# Side-chain swaps in an antibody Fv modelled against a bacteriocin immunity protein

The target is a bacteriocin immunity protein from Schleiferilactobacillus, or possibly one domain of it: MSKPSITEQTQALFSDMYTILGPEFPKIRGFLLQAYKDLDRNAPQVIIARLTNTIYQESLGKRPAYPQQFEDDLAALGRLMTSNGYGYVLGYDWRNRYY

The starting binder is an antibody Fv: VH: EVQLVESGGGLIQPGGSLRLSCAASGLTISKSGMSWVRQAPGKGLEWVSVINSGGGTYYADSVKGRFTISRDNSKNTLYLQMNSLRAEDTAVYYCARVRSSGQSWGQGTLVTVSS VL: DIQMTQSPSSLSASVGDRVTITCQASQDIVKFLNWYQQKPGKAPKLLIYDSSKLKTGVPSRFSGSGSGTDFTFTISSLQPEDIATYYCQQLLIYILTFGQGTRLEIK

In silico complex, binder last:
């Protein structure tokens, strides 16, 4: 009916990424679950940036062969950020991550 | 549009073997988690098996050691090899893509295990 | 394994009634729960994902709520075409268990 909020759209993407990503990626699944829970108390742009920086750090050197559907959802998070004027946050503070 | 078409069901005696196929279009099986779900006549849905995009496989306890999920990426087709079939394996078997919001289901193929 | 317990196993209601079905998980599954509708002779159809999110094209009389272990599915005003069996499914653990189902009939 009404347009879903940025938080609702982010929740749907995180849950889909978690479901798609098999148990062979236990660290990334753990970060996704934590990020999903963090959306209850935090602005979605902060959590998206934190998660994407974490995934970037986990992919340094040789990027794992993530499922294509996971990569598509990750790209959708980036588009959600830029379409809402938060593109500057994704790369602004690389230390914003889940380690 | 995603379409999943199951085939290979039929009547088989206990102890027999059967291979089910699920032909996919509108998605790439090698890049998706794929599952088999079954439903015995008049009963509820029961998850059977899943293969993730990385090739990891998982099975319900009721079928471990007897069923094998696999795929042929060149044919974009999912398989379920069912060995040592029992009467309790009688069900409609569905294939489905594993996603939270975008699950797609085939129409099912009936397997009947009866002497 | 996460077991999913639905209540009731069957129910009858009149057109226009509010219908409520519950699903309980044996452990915390956050909001990773889907609701399906299955009409006789048909494949299951996704209605609700992530506990409360309505799939595109699903009528607004359907809704879901809950988190953790206790989840509720509601039809605000029952219609004749809602005769079906309804299932919940958890998606937290990669043994993607379903509830036993709730058969809904019209009086």
């Amino acid at each position: 009916m009404s347009k879903p909020s940025i938080t609702e759209q982010t929740q749907a993407l995180f849950s889909d990424m978690y479901t798609i990503l098999g148990p062979e990626f236990p660290k990334i699944r753990g970060f996704l679950l934590q990020a999903y829970k963090d959306l209850d108390r935090n602005a979605p742009q902060v959590i998206i940036a934190r998660l994407t920086n974490t995934i970037y750090q986990e992919s340094l050197g040789k990027r794992p062969a993530y499922p294509q559907q996971f990569e598509d959802d990750l790209a959708a998070l980036g588009r959600l950020m830029t379409s809402n004027g938060y593109g500057y946050v994704l790369g602004y503070d690389w230390r914003n991550r889940y380690y | 549009e995603v379409q999943l078409v199951e085939s290979g069901g039929g009547l088989i005696q206990p102890g027999g073997s059967l291979r089910l196929s699920c032909a996919a279009s509108g998605l790439t099986i090698s890049k998706s988690g794929m599952s088999w779900v079954r439903q015995a006549p008049g009963k509820g849905l029961e998850w059977v098996s899943v293969i993730n995009s990385g090739g990891g496989t998982y099975y319900a306890d009721s079928v471990k050691g007897r069923f094998t999920i696999s795929r042929d990426n060149s044919k974009n087709t999912l398989y379920l090899q069912m060995n040592s079939l029992r009467a309790e394996d009688t069900a409609v078997y569905y294939c489905a893509r594993v996603r939270s919001s975008g699950q797609s289901w085939g129409q099912g193929t009936l397997v009947t295990v009866s002497s | 394994d996460i077991q999913m317990t639905q209540s009731p196993s069957s129910l009858s209601a009149s057109v226009g009634d509010r219908v409520t079905i519950t699903c309980q998980a044996s452990q915390d599954i956050v909001k990773f729960l889907n609701w399906y509708q299955q009409k006789p002779g048909k494949a299951p159809k996704l209605l609700i994902y992530d506990s409360s999110k309505l799939k595109t094209g699903v009528p607004s009389r359907f809704s879901g709520s809950g988190s953790g272990t206790d989840f509720t599915f509601t039809i605000s005003s029952l219609q004749p075409e809602d005769i079906a069996t309804y299932y919940c499914q958890q998606l937290l653990i990669y043994i993607l268990t379903f509830g036993q189902g709730t058969r809904l009939e019209i009086k």

The site comprises a helical face of the target, including Ser15, Asp16, Tyr18, Leu33 and Tyr36, a loop from Leu21 to Glu24, and a patch around Pro67, Gln69 and Asp73. Binder residues are marked HC (heavy chain) or LC (light chain) and numbered sequentially along each chain. Unmarked residues belong to the target.

Every structure and outcome here comes from computation, and none from laboratory measurement. Each mutant is built on, and compared with, the best design so far, called the incumbent.

## 1. Glycine in place of HC Ser32

Glycine in place of HC Ser32, in CDR-H1, is predicted to strengthen the interaction. The serine's hydrogen bond to Gln69 disappears, as does the packing of HC Arg99 on that residue, but HC Lys31 gains a backbone-to-backbone bond with it. Removing the side chain may let the main chains meet. This mutant becomes the incumbent.

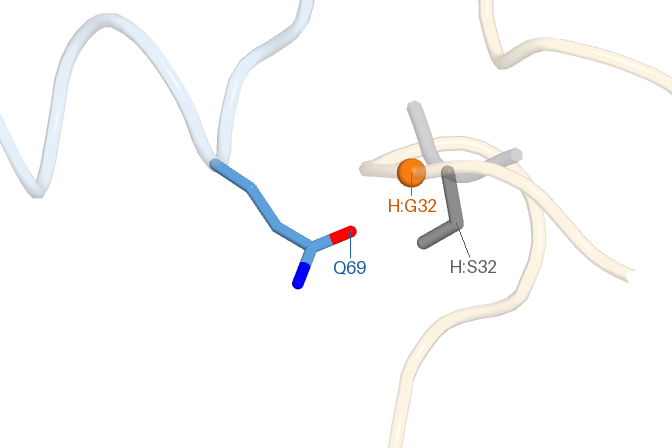
Glycine in place of HC Ser32 near Gln69, with the old side chain gray, the new residue orange and the target blue. Throughout, dashed lines are the polar contacts of just the one model drawn; the description keeps to bonds found in a majority of the models.

## 2. Glycine in place of HC Ser100

It would seem that glycine in place of HC Ser100 leaves predicted affinity far lower. The CDR-H3 serine packs against Asp16 and bonds to it through both side chain and backbone. Losing that hold may matter in this background, but the mutant cannot be placed reliably, so the cause is uncertain.

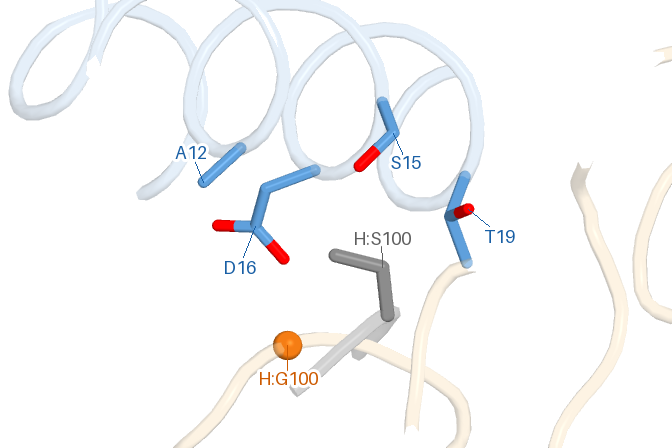
Glycine in place of HC Ser100, laid onto the earlier pose beside Ser15, Asp16 and Thr19.

## 3. Glutamate in place of HC Gly54

The mutant with glutamate in place of HC Gly54 is computed to be strongly affinity-lowering. The CDR-H2 glycine makes no lasting contact, and the mutant yields no trustworthy binding geometry. Repulsion from nearby Glu24 is plausible, as is strain in a turn that suits glycine.

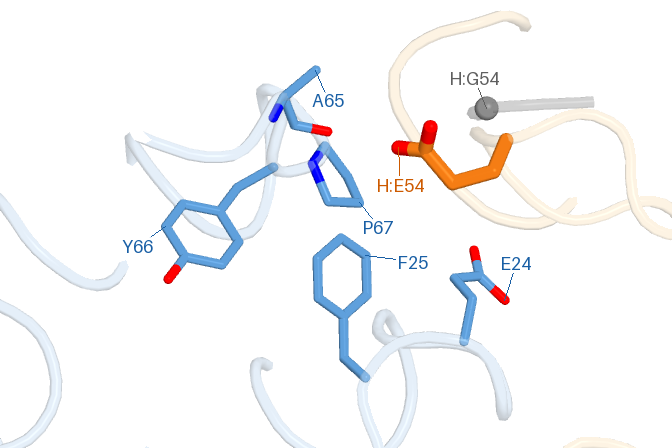
Glutamate in place of HC Gly54, with Glu24, Phe25 and Pro67.

## 4. Tyrosine in place of HC Asn52

With tyrosine in place of HC Asn52, the binder is expected to hold the target more tightly. The asparagine's hydrogen bond to Glu24 gives way to a ring lying along Ile20, Leu21, Gly22 and Pro23. The HC Gly54 backbone now bonds to Glu24, and LC Tyr94 moves its bond from the Thr19 backbone to that of Gly22. A flat ring appears to suit this glycine-proline surface, and the swap is carried forward.

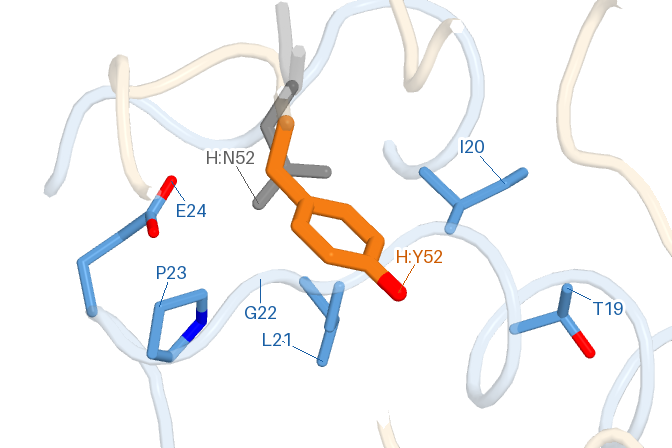
Tyrosine in place of HC Asn52, beside the stretch from Thr19 to Glu24.

## 5. Threonine in place of LC Phe32

Threonine in place of LC Phe32 greatly weakens the modelled interaction. The CDR-L1 phenylalanine rests against Ser15, Tyr18, Leu33 and Tyr36, whereas threonine keeps no stable contact, presumably being too short to cover this largely hydrophobic patch. The salt bridge from HC Arg99 to Asp73 also goes.

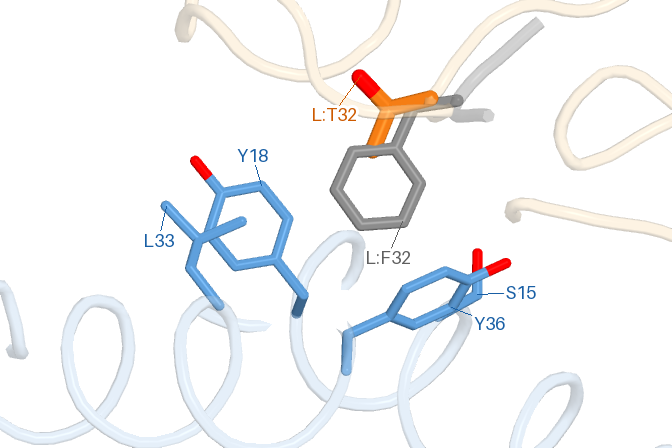
Threonine in place of LC Phe32, with Ser15, Tyr18, Leu33 and Tyr36.

## 6. Arginine in place of LC Lys53

Arginine in place of LC Lys53 appears to leave predicted affinity about where it was. Both long, basic side chains pack against Glu8 and Ala12, and a hydrogen bond to Gln11 is traded for one to the Glu8 backbone. The incumbent keeps its CDR-L2 lysine.

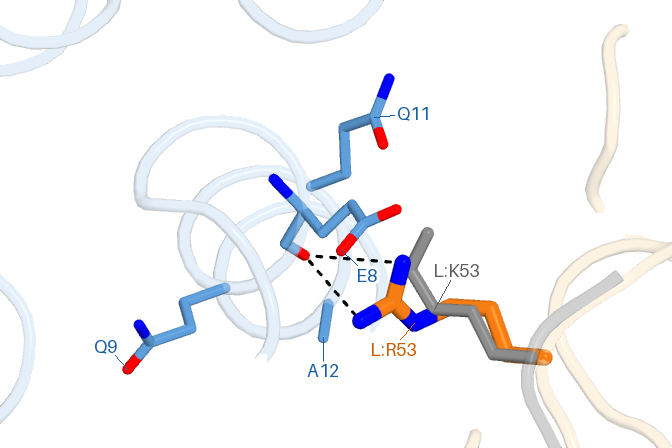
Arginine in place of LC Lys53, with Glu8, Gln11 and Ala12.

## 7. Leucine in place of HC Ser100 and proline in place of LC Leu92

Leucine in place of HC Ser100, with proline in place of LC Leu92, is computed to be strongly affinity-lowering. The new leucine abandons Asp16 for Ser15, Tyr18, Leu33 and Tyr36, the patch that LC Phe32 covers in the incumbent. The CDR-L3 proline keeps a backbone bond to Tyr18 but loses the bond to Arg29 and the packing on Tyr18 and Leu33. The binding geometry shifts, pulling HC Lys31 from Gln68 and Gln69. Neither swap can be blamed alone.

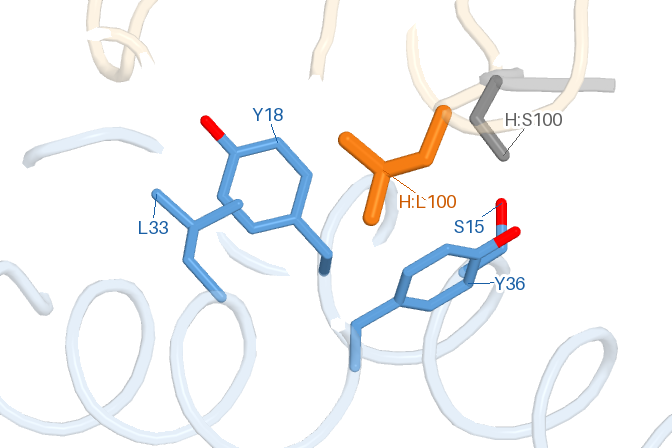
Leucine in place of HC Ser100 near Ser15, Tyr18, Leu33 and Tyr36, with the old binder laid onto the new pose.

## 8. Aspartate in place of HC Gly54 and proline in place of LC Ile95

With aspartate in place of HC Gly54 and proline in place of LC Ile95, binding is predicted to be much looser. The glycine's backbone bond to Glu24 is replaced by a close approach of like charges. Neither residue at LC position 95 holds the target, although neighbouring LC Tyr94 loses Gly22. Repulsion would fit the earlier glutamate result, but the proline may contribute.

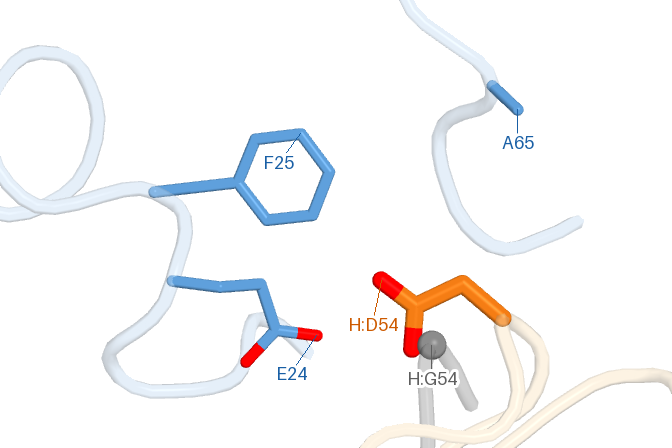
Aspartate in place of HC Gly54, with Glu24, Phe25 and Ala65.

## 9. Valine in place of HC Ser53

Valine in place of HC Ser53 leaves the modelled interaction essentially unchanged. Both residues rest on Pro67, and the extra hydrophobic bulk brings no evident benefit. The serine stays.

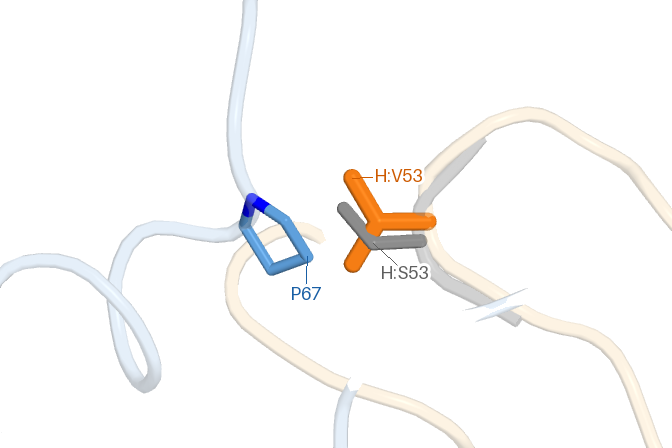
Valine in place of HC Ser53, beside Pro67.

## 10. Proline in place of HC Tyr52

Proline in place of HC Tyr52 leaves expected affinity far lower. Of the stretch from Ile20 to Pro23, only Gly22 remains in contact, and LC Tyr94 returns its hydrogen bond to Thr19. Proline probably lacks the necessary reach and may also distort CDR-H2.

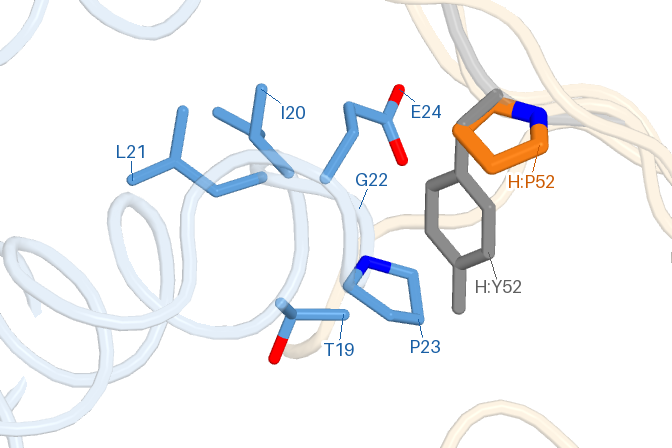
Proline in place of HC Tyr52, beside the stretch from Thr19 to Glu24.

## 11. Tyrosine in place of HC Arg97 and arginine in place of LC Tyr94

Tyrosine in place of HC Arg97, with arginine in place of LC Tyr94, is predicted to be strongly affinity-lowering. HC position 97 only grazes Gln69 with either residue. The LC arginine keeps Pro23 but loses the tyrosine's contacts with Gly22 and Arg29, whose positive charge may repel it. HC Arg99 also releases Asp73. The direct losses point toward the LC swap, though it is not tested alone.

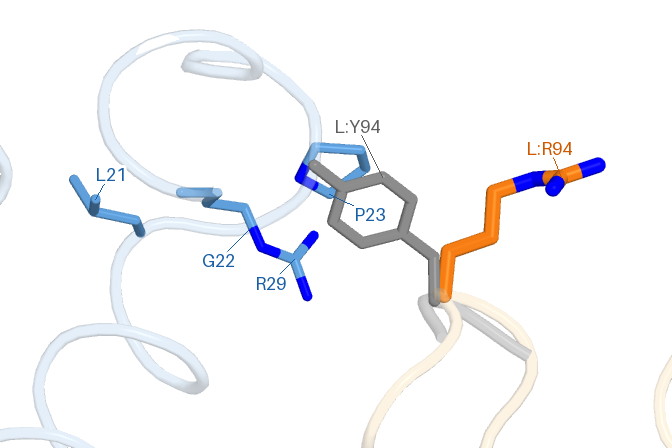
Arginine in place of LC Tyr94, with Gly22, Pro23 and Arg29.

## 12. Tryptophan in place of HC Tyr52

With tryptophan in place of HC Tyr52, the binder is expected to hold the target far more loosely. The larger ring retains Gly22 and Pro23 but loses Ile20 and Leu21, while the HC Lys31 bond to Gln69 and the HC Arg99 bridge to Asp73 disappear. Aromatic character is apparently insufficient, and the extra width may unseat the heavy chain.

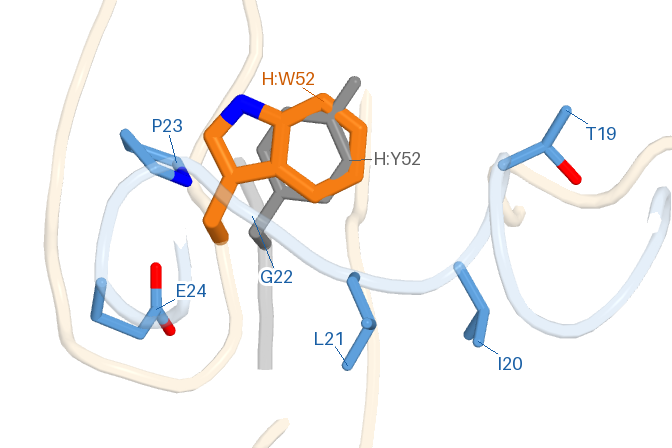
Tryptophan in place of HC Tyr52, beside the stretch from Thr19 to Glu24.

## 13. Glycine in place of HC Ser100 and phenylalanine in place of LC Leu92

Glycine in place of HC Ser100, with phenylalanine in place of LC Leu92, strengthens the predicted interaction. The glycine keeps only its backbone bond to Asp16. The phenylalanine preserves leucine's packing on Tyr18 and Leu33 and the backbone bond to Tyr18, though not that to Arg29. Elsewhere, HC Arg97 gains a hydrogen bond to Gln69, and LC Asp50 both bonds to and packs against Tyr36.

The same glycine fared badly before HC Tyr52 was present, so its effect seems to depend on context. The new ring may fit the hydrophobic patch better, but the credit belongs to the pair, and both swaps enter the incumbent.

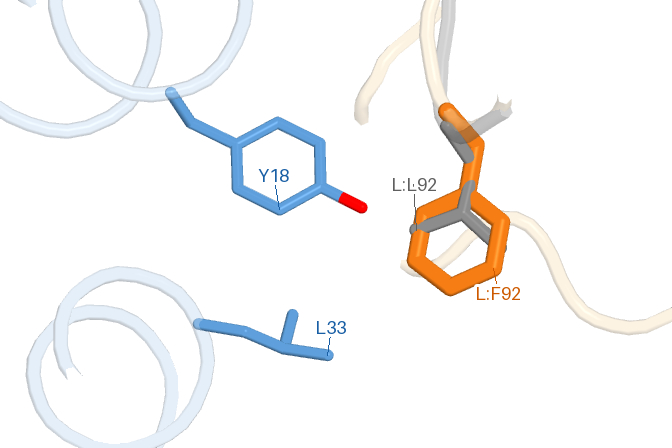
Phenylalanine in place of LC Leu92, with Tyr18 and Leu33.

## 14. Serine in place of HC Gly56

It would seem that serine in place of HC Gly56 leaves computed affinity much as it was. Where glycine merely brushes Pro23, serine packs against it and hydrogen-bonds to Glu24. These additions may only replace interactions with water, and the swap is not retained.

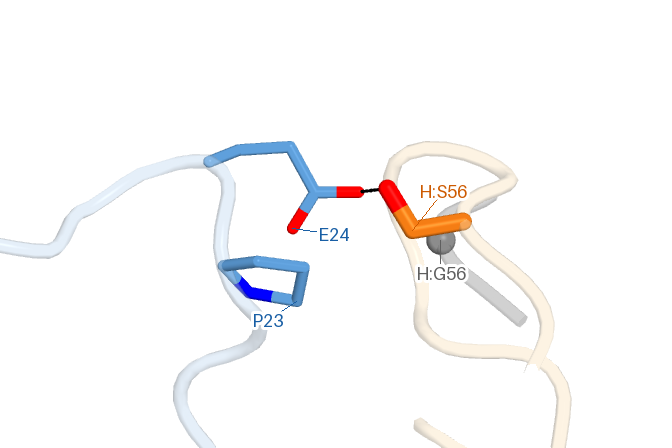
Serine in place of HC Gly56, with Pro23 and Glu24.

## 15. Threonine in place of LC Leu91

The mutant with threonine in place of LC Leu91 is modelled as affinity-lowering. Leucine packs against Thr19, whereas the shorter threonine only skims Tyr18, Thr19 and Arg29. LC Asp50 also loses Tyr36, suggesting that the leucine helps seat the light chain.

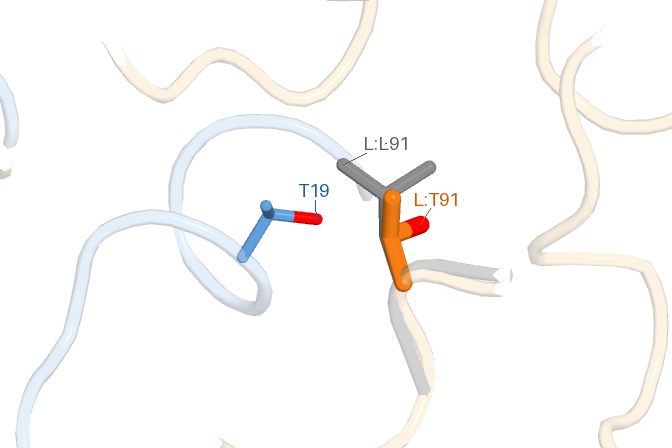
Threonine in place of LC Leu91, beside Thr19.

## 16. Valine in place of HC Gly33 and threonine in place of LC Leu91

With valine in place of HC Gly33 and threonine in place of LC Leu91, binding is predicted to be looser. Valine reaches Ile20, which glycine does not, but threonine leaves Thr19. LC Asp50 again loses Tyr36, and HC Arg97 loses its bond to Gln69. The threonine is unfavorable alone, and valine does not rescue it.

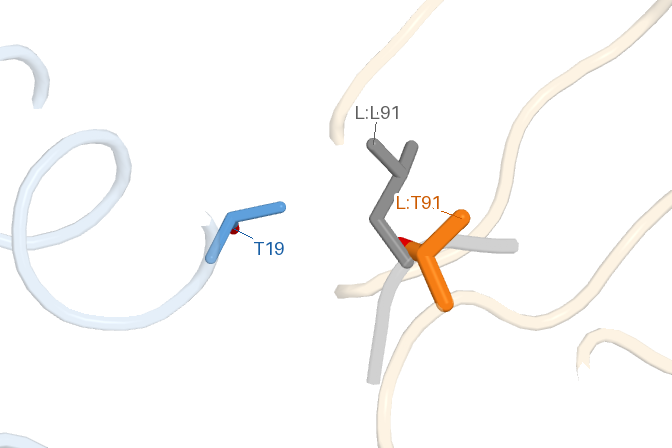
Threonine in place of LC Leu91 in the double mutant, beside Thr19.

## 17. Glycine in place of HC Tyr58

Glycine in place of HC Tyr58 weakens the modelled interaction. The CDR-H2 ring's packing on Pro23 vanishes with no other notable change, which suggests that this aromatic-proline contact is useful in itself.

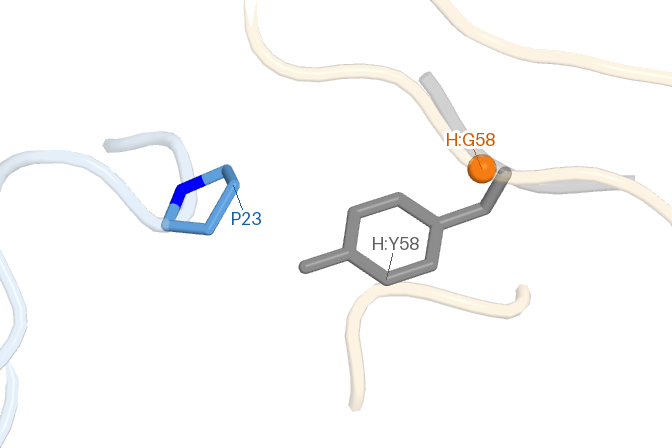
Glycine in place of HC Tyr58, beside Pro23.

## 18. Lysine in place of LC Phe32

Lysine in place of LC Phe32 leaves predicted affinity far lower. It hydrogen-bonds to Ser15 and Thr19 and still touches Tyr18, but gives up Leu33 and Tyr36, while LC Lys53 loses its packing on Glu8 and Ala12. Taken with the threonine result, this suggests that polar bonds cannot replace the ring's coverage.

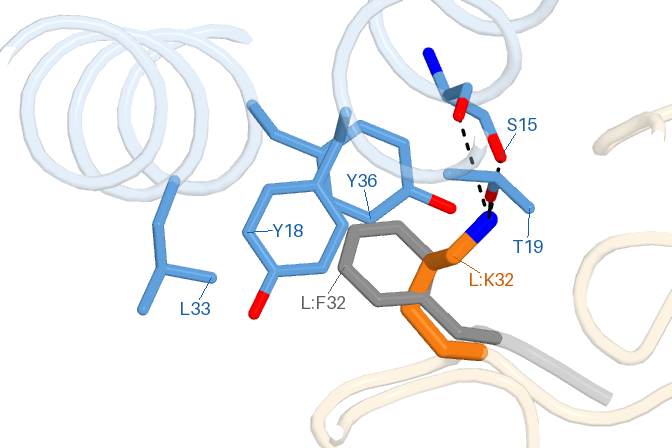
Lysine in place of LC Phe32, with Ser15, Tyr18, Thr19, Leu33 and Tyr36.

## The resulting design and the target's preferences

The best design overall is mutant 13, which carries HC Gly32, HC Tyr52, HC Gly100 and LC Phe92. Its interface is modelled with confidence, and it is predicted to bind far better than the starting Fv.

Its sequence is: VH: EVQLVESGGGLIQPGGSLRLSCAASGLTISKGGMSWVRQAPGKGLEWVSVIYSGGGTYYADSVKGRFTISRDNSKNTLYLQMNSLRAEDTAVYYCARVRGSGQSWGQGTLVTVSS VL: DIQMTQSPSSLSASVGDRVTITCQASQDIVKFLNWYQQKPGKAPKLLIYDSSKLKTGVPSRFSGSGSGTDFTFTISSLQPEDIATYYCQQLFIYILTFGQGTRLEIK

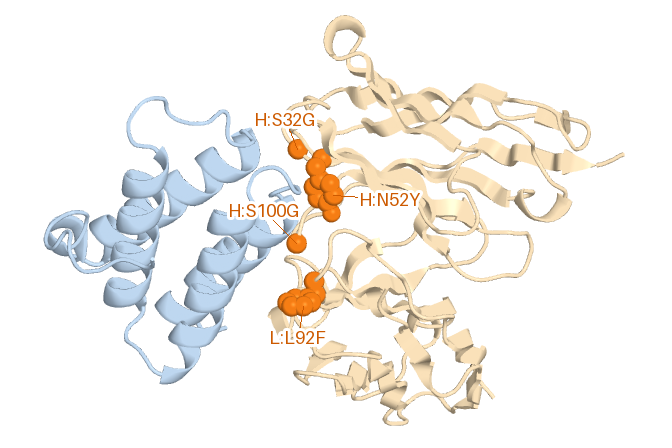
The final complex, with the target pale blue, the binder pale orange and the changed side chains as orange spheres.

The predictions favor hydrophobic cover on the helical face: phenylalanine at LC position 32 against Tyr18, Leu33 and Tyr36, and leucine at LC position 91 against Thr19. LC Phe92 adds to this surface, though it is supported only in combination with HC Gly100. Around Gly22 and Pro23, they favor tyrosines at HC positions 52 and 58 and probably LC position 94.

Polar contacts complete the modelled interface. HC Arg99 bridges Asp16 and Asp73, HC Arg97 bonds to Gln69, and LC Asp50 bonds to Ser15 and Tyr36, although none is tested in isolation. Glycine is preferred to serine at HC position 32, and at HC position 54 it offers its backbone to Glu24. HC positions 53 and 56 and LC position 53 tolerate the modest swaps tried.

The predictions disfavor acidic residues at HC position 54, proline or tryptophan at HC position 52, and smaller or polar replacements for LC Phe32, LC Leu91 and HC Tyr58. Overall, they favor well-fitted nonpolar cover over added hydrogen bonds.